# Reading a minibinder interface against a TNT domain-containing protein

A tryptophan sits in a loop of the target, with side chains from several binder strands gathered around it. The target is a TNT domain-containing protein from Nocardiopsaceae, possibly just one domain of it, and its partner is a 94-residue minibinder. Every structure and every effect on binding described here comes from computation, not experiment.

Target sequence: MPTFRAAALTALALISSASPVLAAEAVPSPPLAPVTPLVPEAGCPALDPPPTEEDRDRYLCGDRRLGPRELPADGPVGELVEGYDRLGGLTPVEFLDRWATEDGWDYPEHDGFVVEDGKPVQELRKLPEGWMLDRFGSPWGTFLAPAGASYAERALPPDSLNTWPDGPEHNYNCYEVVRPVTALVGPIAPHFEQPGGGEQLLVPAEQVPEAGGEGYVPVNDLLEWRYLEQRSTSECLFPEEFAA

Starting binder: MKKIKLLEVLNVDQEEGLYLLAVRGLLDDGDEIEEAIIDILAKKIEDGYTVKAYVLDENGKYESLPVSMELAEQALEYLKIEFGIKLPENITVS

A model of the two together, with the target as the first chain:
């Protein structure tokens, strides 16, 4: 049963109809409705409200910030997370104490590029038609990578592997460049207990005539303006099988 | 103009400077009411948040939806509970 505090707040935000029940309990048939403990598992954070049974099944420690309860072992994403140690040897509480803030993650300086002599290592690079890029993240974000880089090389937090409603498993998206576009490209610094070392790409707004303002262009705009097209995950992970 | 009534928050997510909600809601265009999954984006700005909403159309492309101040406040209140954000003094809607 979800916690009443979370359900009541959700009902206040979602539904104006009367919420029916303060103490709705599962009706056990045989032996046992499990009792969800309020005390966290060892090494896990003490969440308030405590995670539901569904949260505990979905997420490590029942905490969506820590990513899926179990990392994928099969399928295309399973290859990208092979050998990935999401906490880098820290306990879940230690990881969150180091990297979480009241405003989300403690994201790296300089957009996560390697820094030399106080400056990010990066260059503008024209991306030719036919290049394959991927992303663990929504189309509302801006970061892309050359297709097939391991998860650890991207220095992403573990929650980028969560699955969005009606979205692709583990938030993995495959894109093809279908109209040349210039991106800022460079190596990824270590962060989130990960080694980094892959490449990341960001499309500056000034490189895109359709964009206004400053900053980087979200993937959704690149799709809308037909610089990118979404492809199946297999096309990024097994390109020779689909080139035939 | 479609108006949004929020029924249920299905999930939330975070990216740098951006909070995302997937919600189940009712879209009312004056003639028909339909249920949809709506993406609500709360982007952090210098003195508050901008709140935008999108739905996939039948061609798989995102259509922006107008956001009432009430909907924006509902979304930010939920994010306060889930991520501990401070409720902003300034909210910009479209």
């Amino acid at each position: 049963m979800p916690t009443f505090r979370a359900a009541a707040l959700t009902a206040l935000a979602l539904i104006s109809s009367a919420s029916p029940v303060l103490a709705a309990e599962a009706v056990p048939s045989p032996p046992l409705a499990p009792v969800t403990p309020l005390v966290p598992e060892a090494g896990c954070p003490a969440l308030d409200p405590p995670p539901t049974e569904e949260d505990r099944d979905r997420y490590l420690c029942g905490d969506r910030r820590l990513g899926p309860r179990e990392l994928p072992a099969d399928g295309p994403v399973g290859e990208l997370v092979e050998g990935y140690d999401r906490l880098g040897g820290l306990t879940p509480v230690e990881f969150l104490d180091r990297w979480a803030t009241e405003d989300g993650w403690d994201y790296p300086e300089h957009d996560g590029f390697v820094v030399e002599d106080g400056k990010p290592v990066q260059e503008l690079r024209k991306l030719p038609e036919g290049w394959m890029l991927d992303r663990f993240g929504s189309p509302w974000g801006t970061f892309l990578a050359p297709a097939g880089a391991s998860y650890a090389e991207r220095a992403l937090p573990p929650d980028s592997l969560n699955t969005w409603p009606d979205g692709p498993e583990h938030n993995y998206n495959c894109y093809e460049v279908v109209r040349p576009v210039t991106a800022l490209v460079g190596p990824i610094a270590p962060h989130f207990e990960q080694p980094g070392g892959g490449e990341q790409l960001l499309v500056p707004a000034e490189q895109v005539p359709e964009a206004g303002g400053e900053g980087y262009v979200p993937v959704n705009d690149l799709l809308e303006w037909r610089y990118l097209e979404q492809r199946s995950t297999s096309e990024c992970l097994f390109p020779e099988e689909f080139a035939a | 103009m479609k108006k949004i009534k929020l029924l249920e928050v299905l999930n939330v997510d975070q990216e740098e400077g951006l909070y995302l909600l997937a919600v189940r809601g009712l879209l009312d265009d004056g003639d028909e009411i339909e249920e949809a999954i709506i993406d609500i984006l709360a982007k952090k700005i210098e003195d508050g948040y901008t709140v935008k909403a999108y739905v996939l159309d039948e061609n798989g492309k995102y259509e922006s939806l107008p956001v009432s101040m009430e909907l924006a406040e509902q979304a930010l209140e939920y994010l306060k509970i889930e991520f501990g954000i401070k409720l902003p003094e300034n909210i910009t809607v479209s």

That tryptophan is target W140. Nearby, the binder's first strand runs past target R135, D159 and W164. Each step mutates the template, meaning the best design so far, and residues belong to the binder unless marked as the target's.

## L7E and L41M

Would the binder bind better or worse after L7E and L41M? Neither: the prediction is similar, so the template stays. Position 7, in the first strand, makes no lasting target contact either way. In the third strand, methionine rests against target W140 as leucine does, one nonpolar side chain standing in for another.

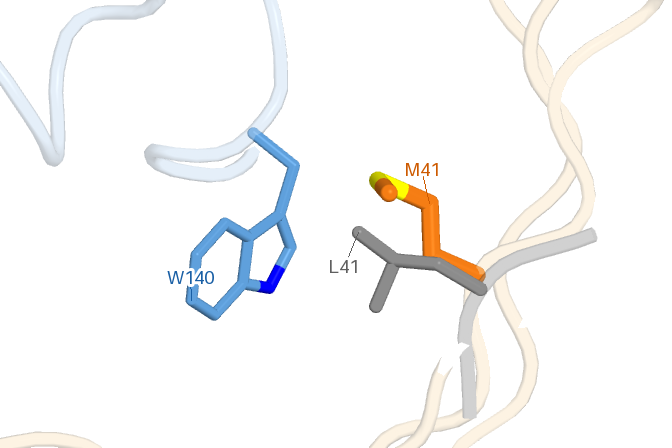
L41M beside target W140, with the old side chain gray, the new one orange and target residues blue. Only one of the repeated predictions is pictured each time, with dashes for its possible hydrogen bonds; only those that persist from model to model count as bonds in the text.

## L6I

Should we expect L6I to bind less well than the template? No, comparable binding is expected, and the template is unchanged. Neither side chain engages the target steadily from this first-strand position. The binder shifts and Q14 loses its hydrogen bond to target D159, at no evident cost.

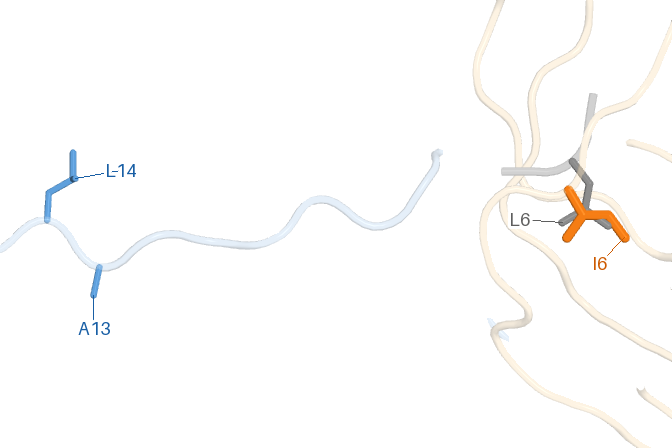
L6I, shown with target A13 and L14.

## E15R

Would dropping E15R from the panel mean missing a better binder? No, drop it; predicted binding falls sharply. In the first strand, E15 forms a salt bridge with target R135 and hydrogen bonds with target S138. Arginine instead reaches target Y107, S160 and D159 as the binder moves and Q14 loses contacts. These new partners apparently cannot replace the old ones.

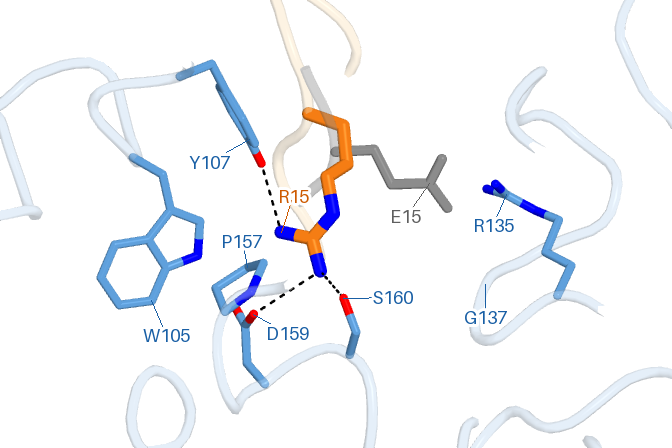
E15R among target Y107, R135, D159 and S160.

## E15S

Does E15S help or hurt? It hurts badly in the prediction, so E15 stays. Short, neutral serine gives up the bonds to target R135 and S138 and only grazes target Y107. Since serine adds no positive charge, losing the glutamate seems harmful in itself.

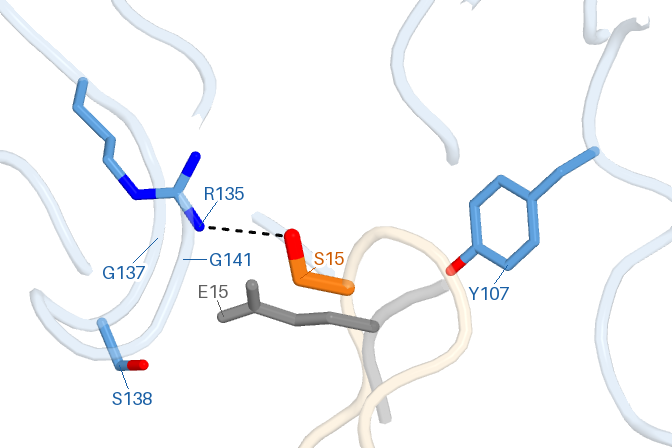
E15S with target Y107, R135 and S138.

## Y19I

Would one anticipate weaker binding from Y19I? No, it is predicted to match the template, which stays. Second-strand Y19 hydrogen-bonds to the backbone of target D103 and G104, whereas isoleucine holds no stable contact. Elsewhere, K44 and E82 lose salt bridges while F83 and K86 gain contacts, perhaps balancing the account.

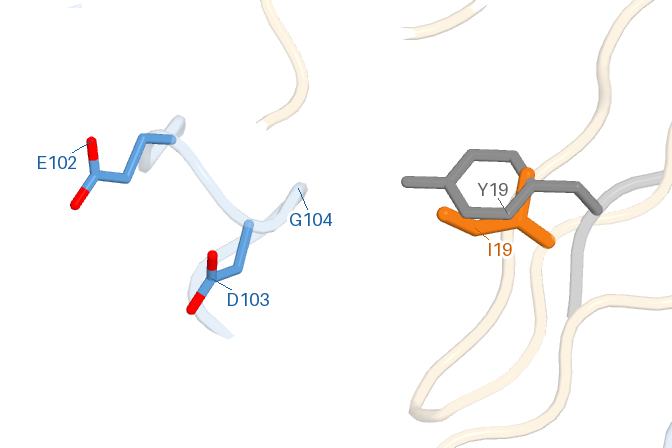
Y19I near target E102, D103 and G104.

## E16Y

If we set E16Y aside, do we miss a better binder? Yes, keep it; predicted binding is far better, and this becomes the template. In the loop after the first strand, E16 holds a negative charge close to target D111. Tyrosine retains the contacts with target Y107, adds packing against target P108, D111 and F143, and hydrogen-bonds to the backbone of target D111 and G112. Neighboring E15 also gains a bond to the backbone of target T142. Relief from charge repulsion is a likely cause, possibly helped by the closer fit.

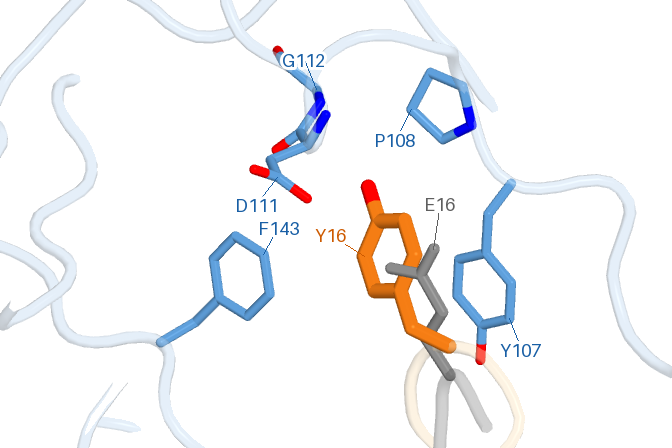
E16Y among target Y107, P108, D111, G112 and F143.

## K86E

Is binding stronger or weaker after K86E? Neither, by prediction, and the template keeps K86. This loop lysine lies against target E102, their backbones joined by a hydrogen bond. Glutamate loses both interactions, which suggests that they contribute little.

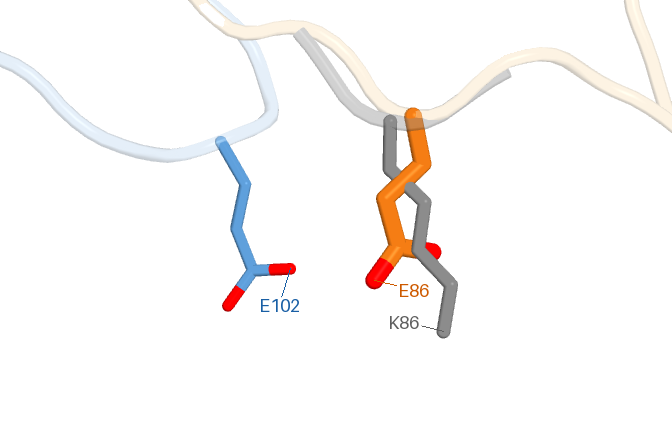
K86E beside target E102.

## L41H

Is L41H likely to bind less well than the template? No, modelled binding is comparable, and L41 remains. Histidine also leans on target W140, although L18 loses its packing and D39 its hydrogen bond there. Position 41 seems to tolerate a polar ring.

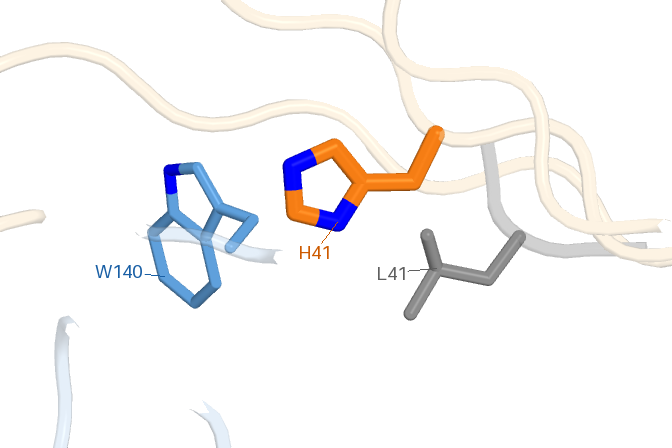
L41H beside target W140.

## E15S alongside Y16

With Y16 in place, would discarding E15S cost us a better binder? No, discard it; computed binding again declines steeply. E15 pairs with target R135, lies against target G141 and F143, and bonds to the backbone of target T142. Serine merely brushes target Y107, and the tyrosine next door evidently cannot compensate.

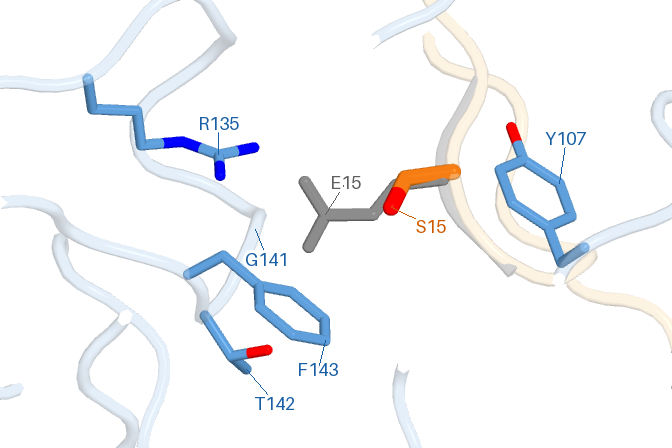
E15S with target Y107, R135, G141, T142 and F143.

## Y19F

Would the binder fare better or worse with Y19F? Better, the prediction says, and F19 joins the template. By now Y19 only skims target D103 and G104; without the hydroxyl, the ring settles against target G104, as does Q14. Removing a polar group that lacks a firm partner may let the ring sit more comfortably.

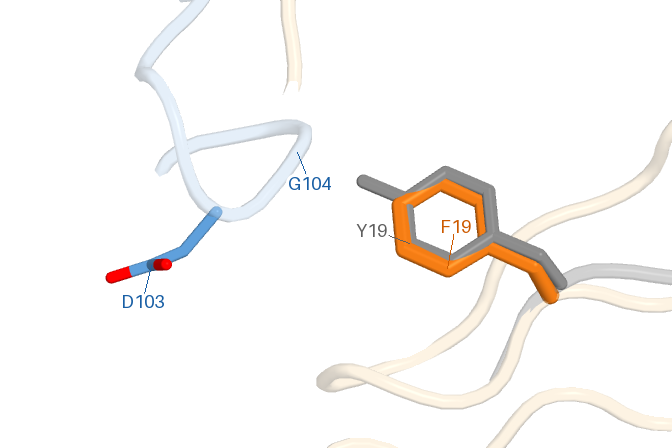
Y19F beside target D103 and G104.

## L20T and F83E

Should L20T with F83E weaken binding? No, better binding is predicted, and both enter the template. Second-strand T20 touches target S138 and W140, as leucine does. In the helix, F83 lies against target R64 and R65, while E83 makes a salt bridge with target R64, despite approaching the negative target D159.

The binder also shifts: D13 gains a salt bridge with target R135, and F19 leaves target G104. An acid plausibly suits this arginine patch, but neither mutation is tested alone, so the credit belongs to the pair.

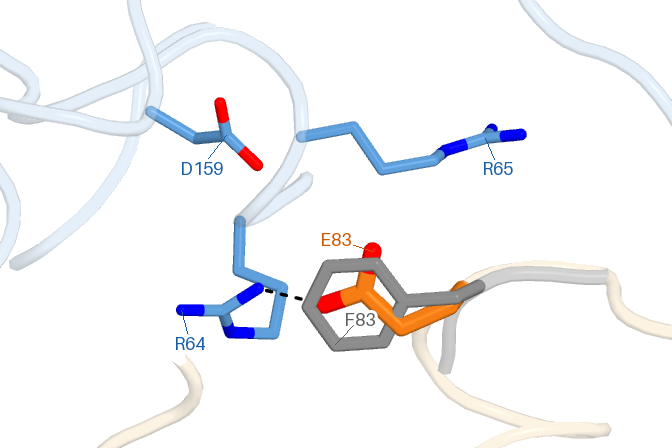
F83E with target R64, R65 and D159.

## L6M and A22T

Would leaving out L6M with A22T mean overlooking a better binder? No, predicted binding is about the same, so neither is kept. Position 6 still has no steady partner. Second-strand A22 sits against target W164, which threonine scarcely reaches in the shifted complex.

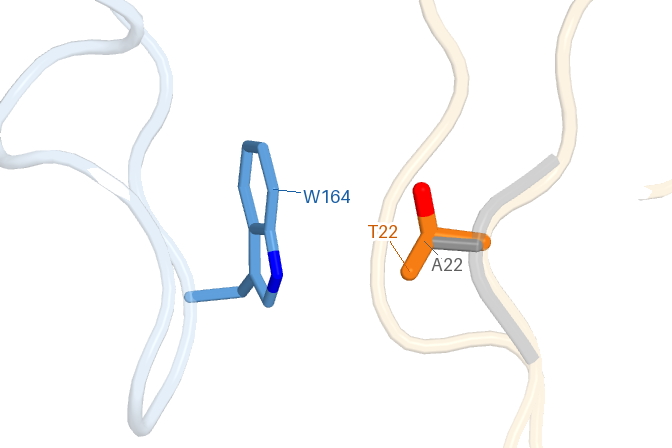
A22T beside target W164.

## K2N and D39P

Would the binder hold its target more tightly or less after K2N and D39P? Less tightly, according to the prediction, and the template stands. Loop position 2 makes no sustained contact in either form. Third-strand D39 hydrogen-bonds to target W140, while proline only presses against it. The lost bond, or proline's poor fit in a strand, may explain the decline, though K2N cannot be ruled out.

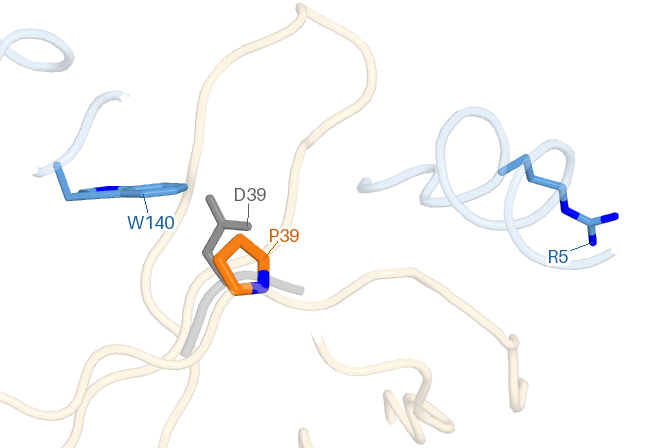
D39P with target W140 and R5.

## Y16H

Would one expect Y16H to fall behind the template? No, similar binding is expected, and Y16 stays. The binder moves, and histidine keeps the packing against target Y107, D111 and F143 without tyrosine's hydrogen bonds to the target backbone. Those bonds therefore look dispensable.

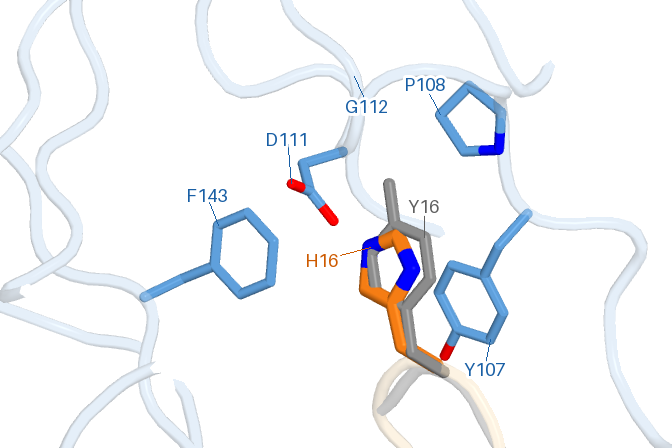
Y16H among target Y107, D111, G112 and F143.

## Q14K and Y16N

If Q14K with Y16N leaves the panel, does a better binder go with it? No, computed binding is much the same, and the template holds. First-strand Q14 lies against target G104, W105 and Y107. Lysine packs less widely but gains a salt bridge with target D159, while N16 hardly meets target Y107 and F143. The mutations may offset each other, or position 16 may chiefly need to avoid a negative charge.

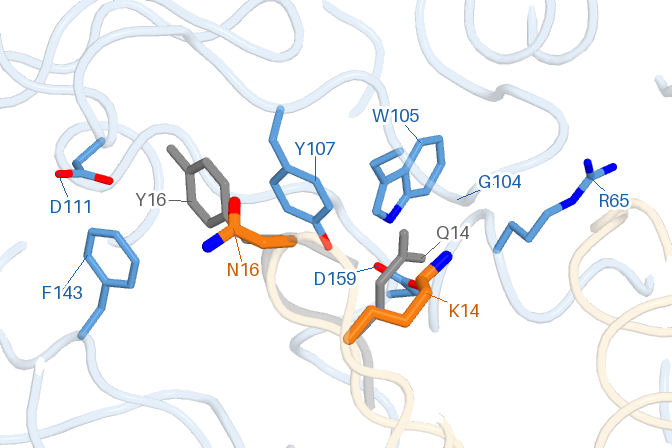
Q14K and Y16N with target W105, Y107, D111, F143 and D159.

## E35A and L41V

Does binding rise or fall with E35A and L41V? Neither; it is predicted to stay level, and these third-strand mutations are not carried forward. Position 35 has no regular contact before or after, and valine still meets target W140. As the binder shifts, D13 loses its salt bridge with target R135 and T20 gains a hydrogen bond to target S138.

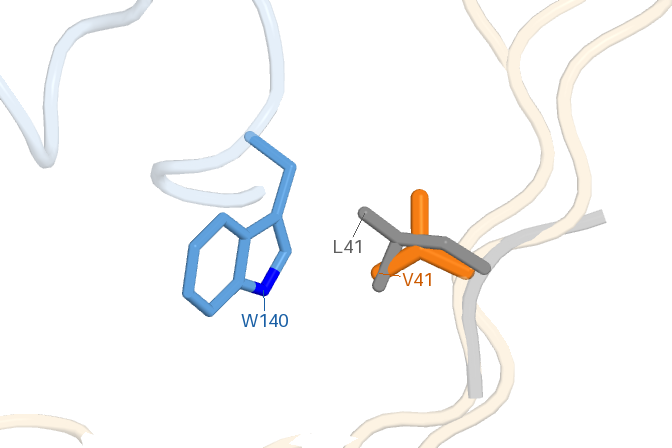
L41V beside target W140.

## I37Q

Should we anticipate weaker binding after I37Q? No, the prediction is comparable, and the template keeps I37. This third-strand isoleucine has no persistent target contact here, and glutamine only just reaches target W164.

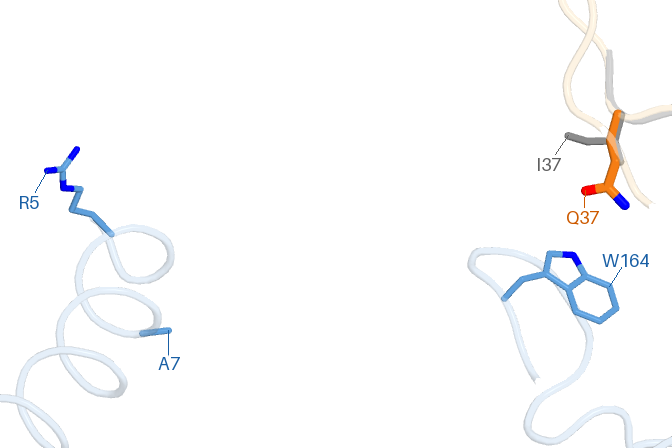
I37Q with target W164, R5 and A7.

## E16Y, Y19F, L20T and F83E together

The best design of the series carries these four mutations and is predicted to bind far better than the start.

Final binder: MKKIKLLEVLNVDQEYGLFTLAVRGLLDDGDEIEEAIIDILAKKIEDGYTVKAYVLDENGKYESLPVSMELAEQALEYLKIEEGIKLPENITVS

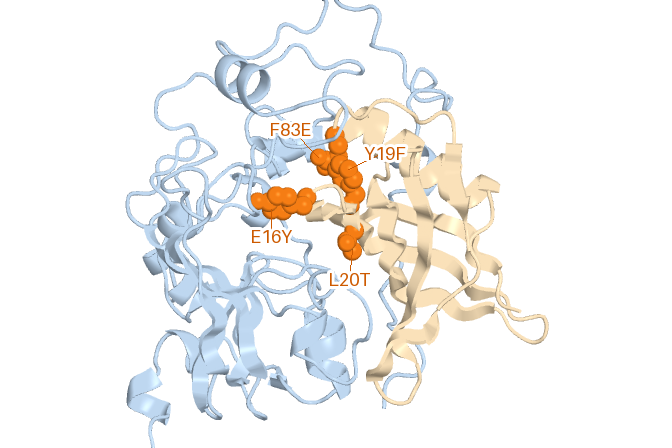
The final complex, with the target pale blue, the binder pale orange and the side chains changed by E16Y, Y19F, L20T and F83E as orange spheres.

## What this target wants

The predictions favor an interface built on the first strand and the loop after it. Position 15 needs glutamate facing target R135. Position 16, beside target D111, does well with an uncharged ring, either tyrosine or histidine, and asparagine serves when paired with K14. Phenylalanine is preferred to tyrosine at 19, although its target contact does not persist. T20 and E83 are favored as a pair, with the acid facing target R64.

Around target W140, position 41 accepts varied side chains, while D39 seems worth keeping. The mutations tried at 6, 7, 22, 35, 37 and 86 make little predicted difference. Above all, the predictions argue against arginine or serine at 15, glutamate at 16 and, less certainly, proline at 39.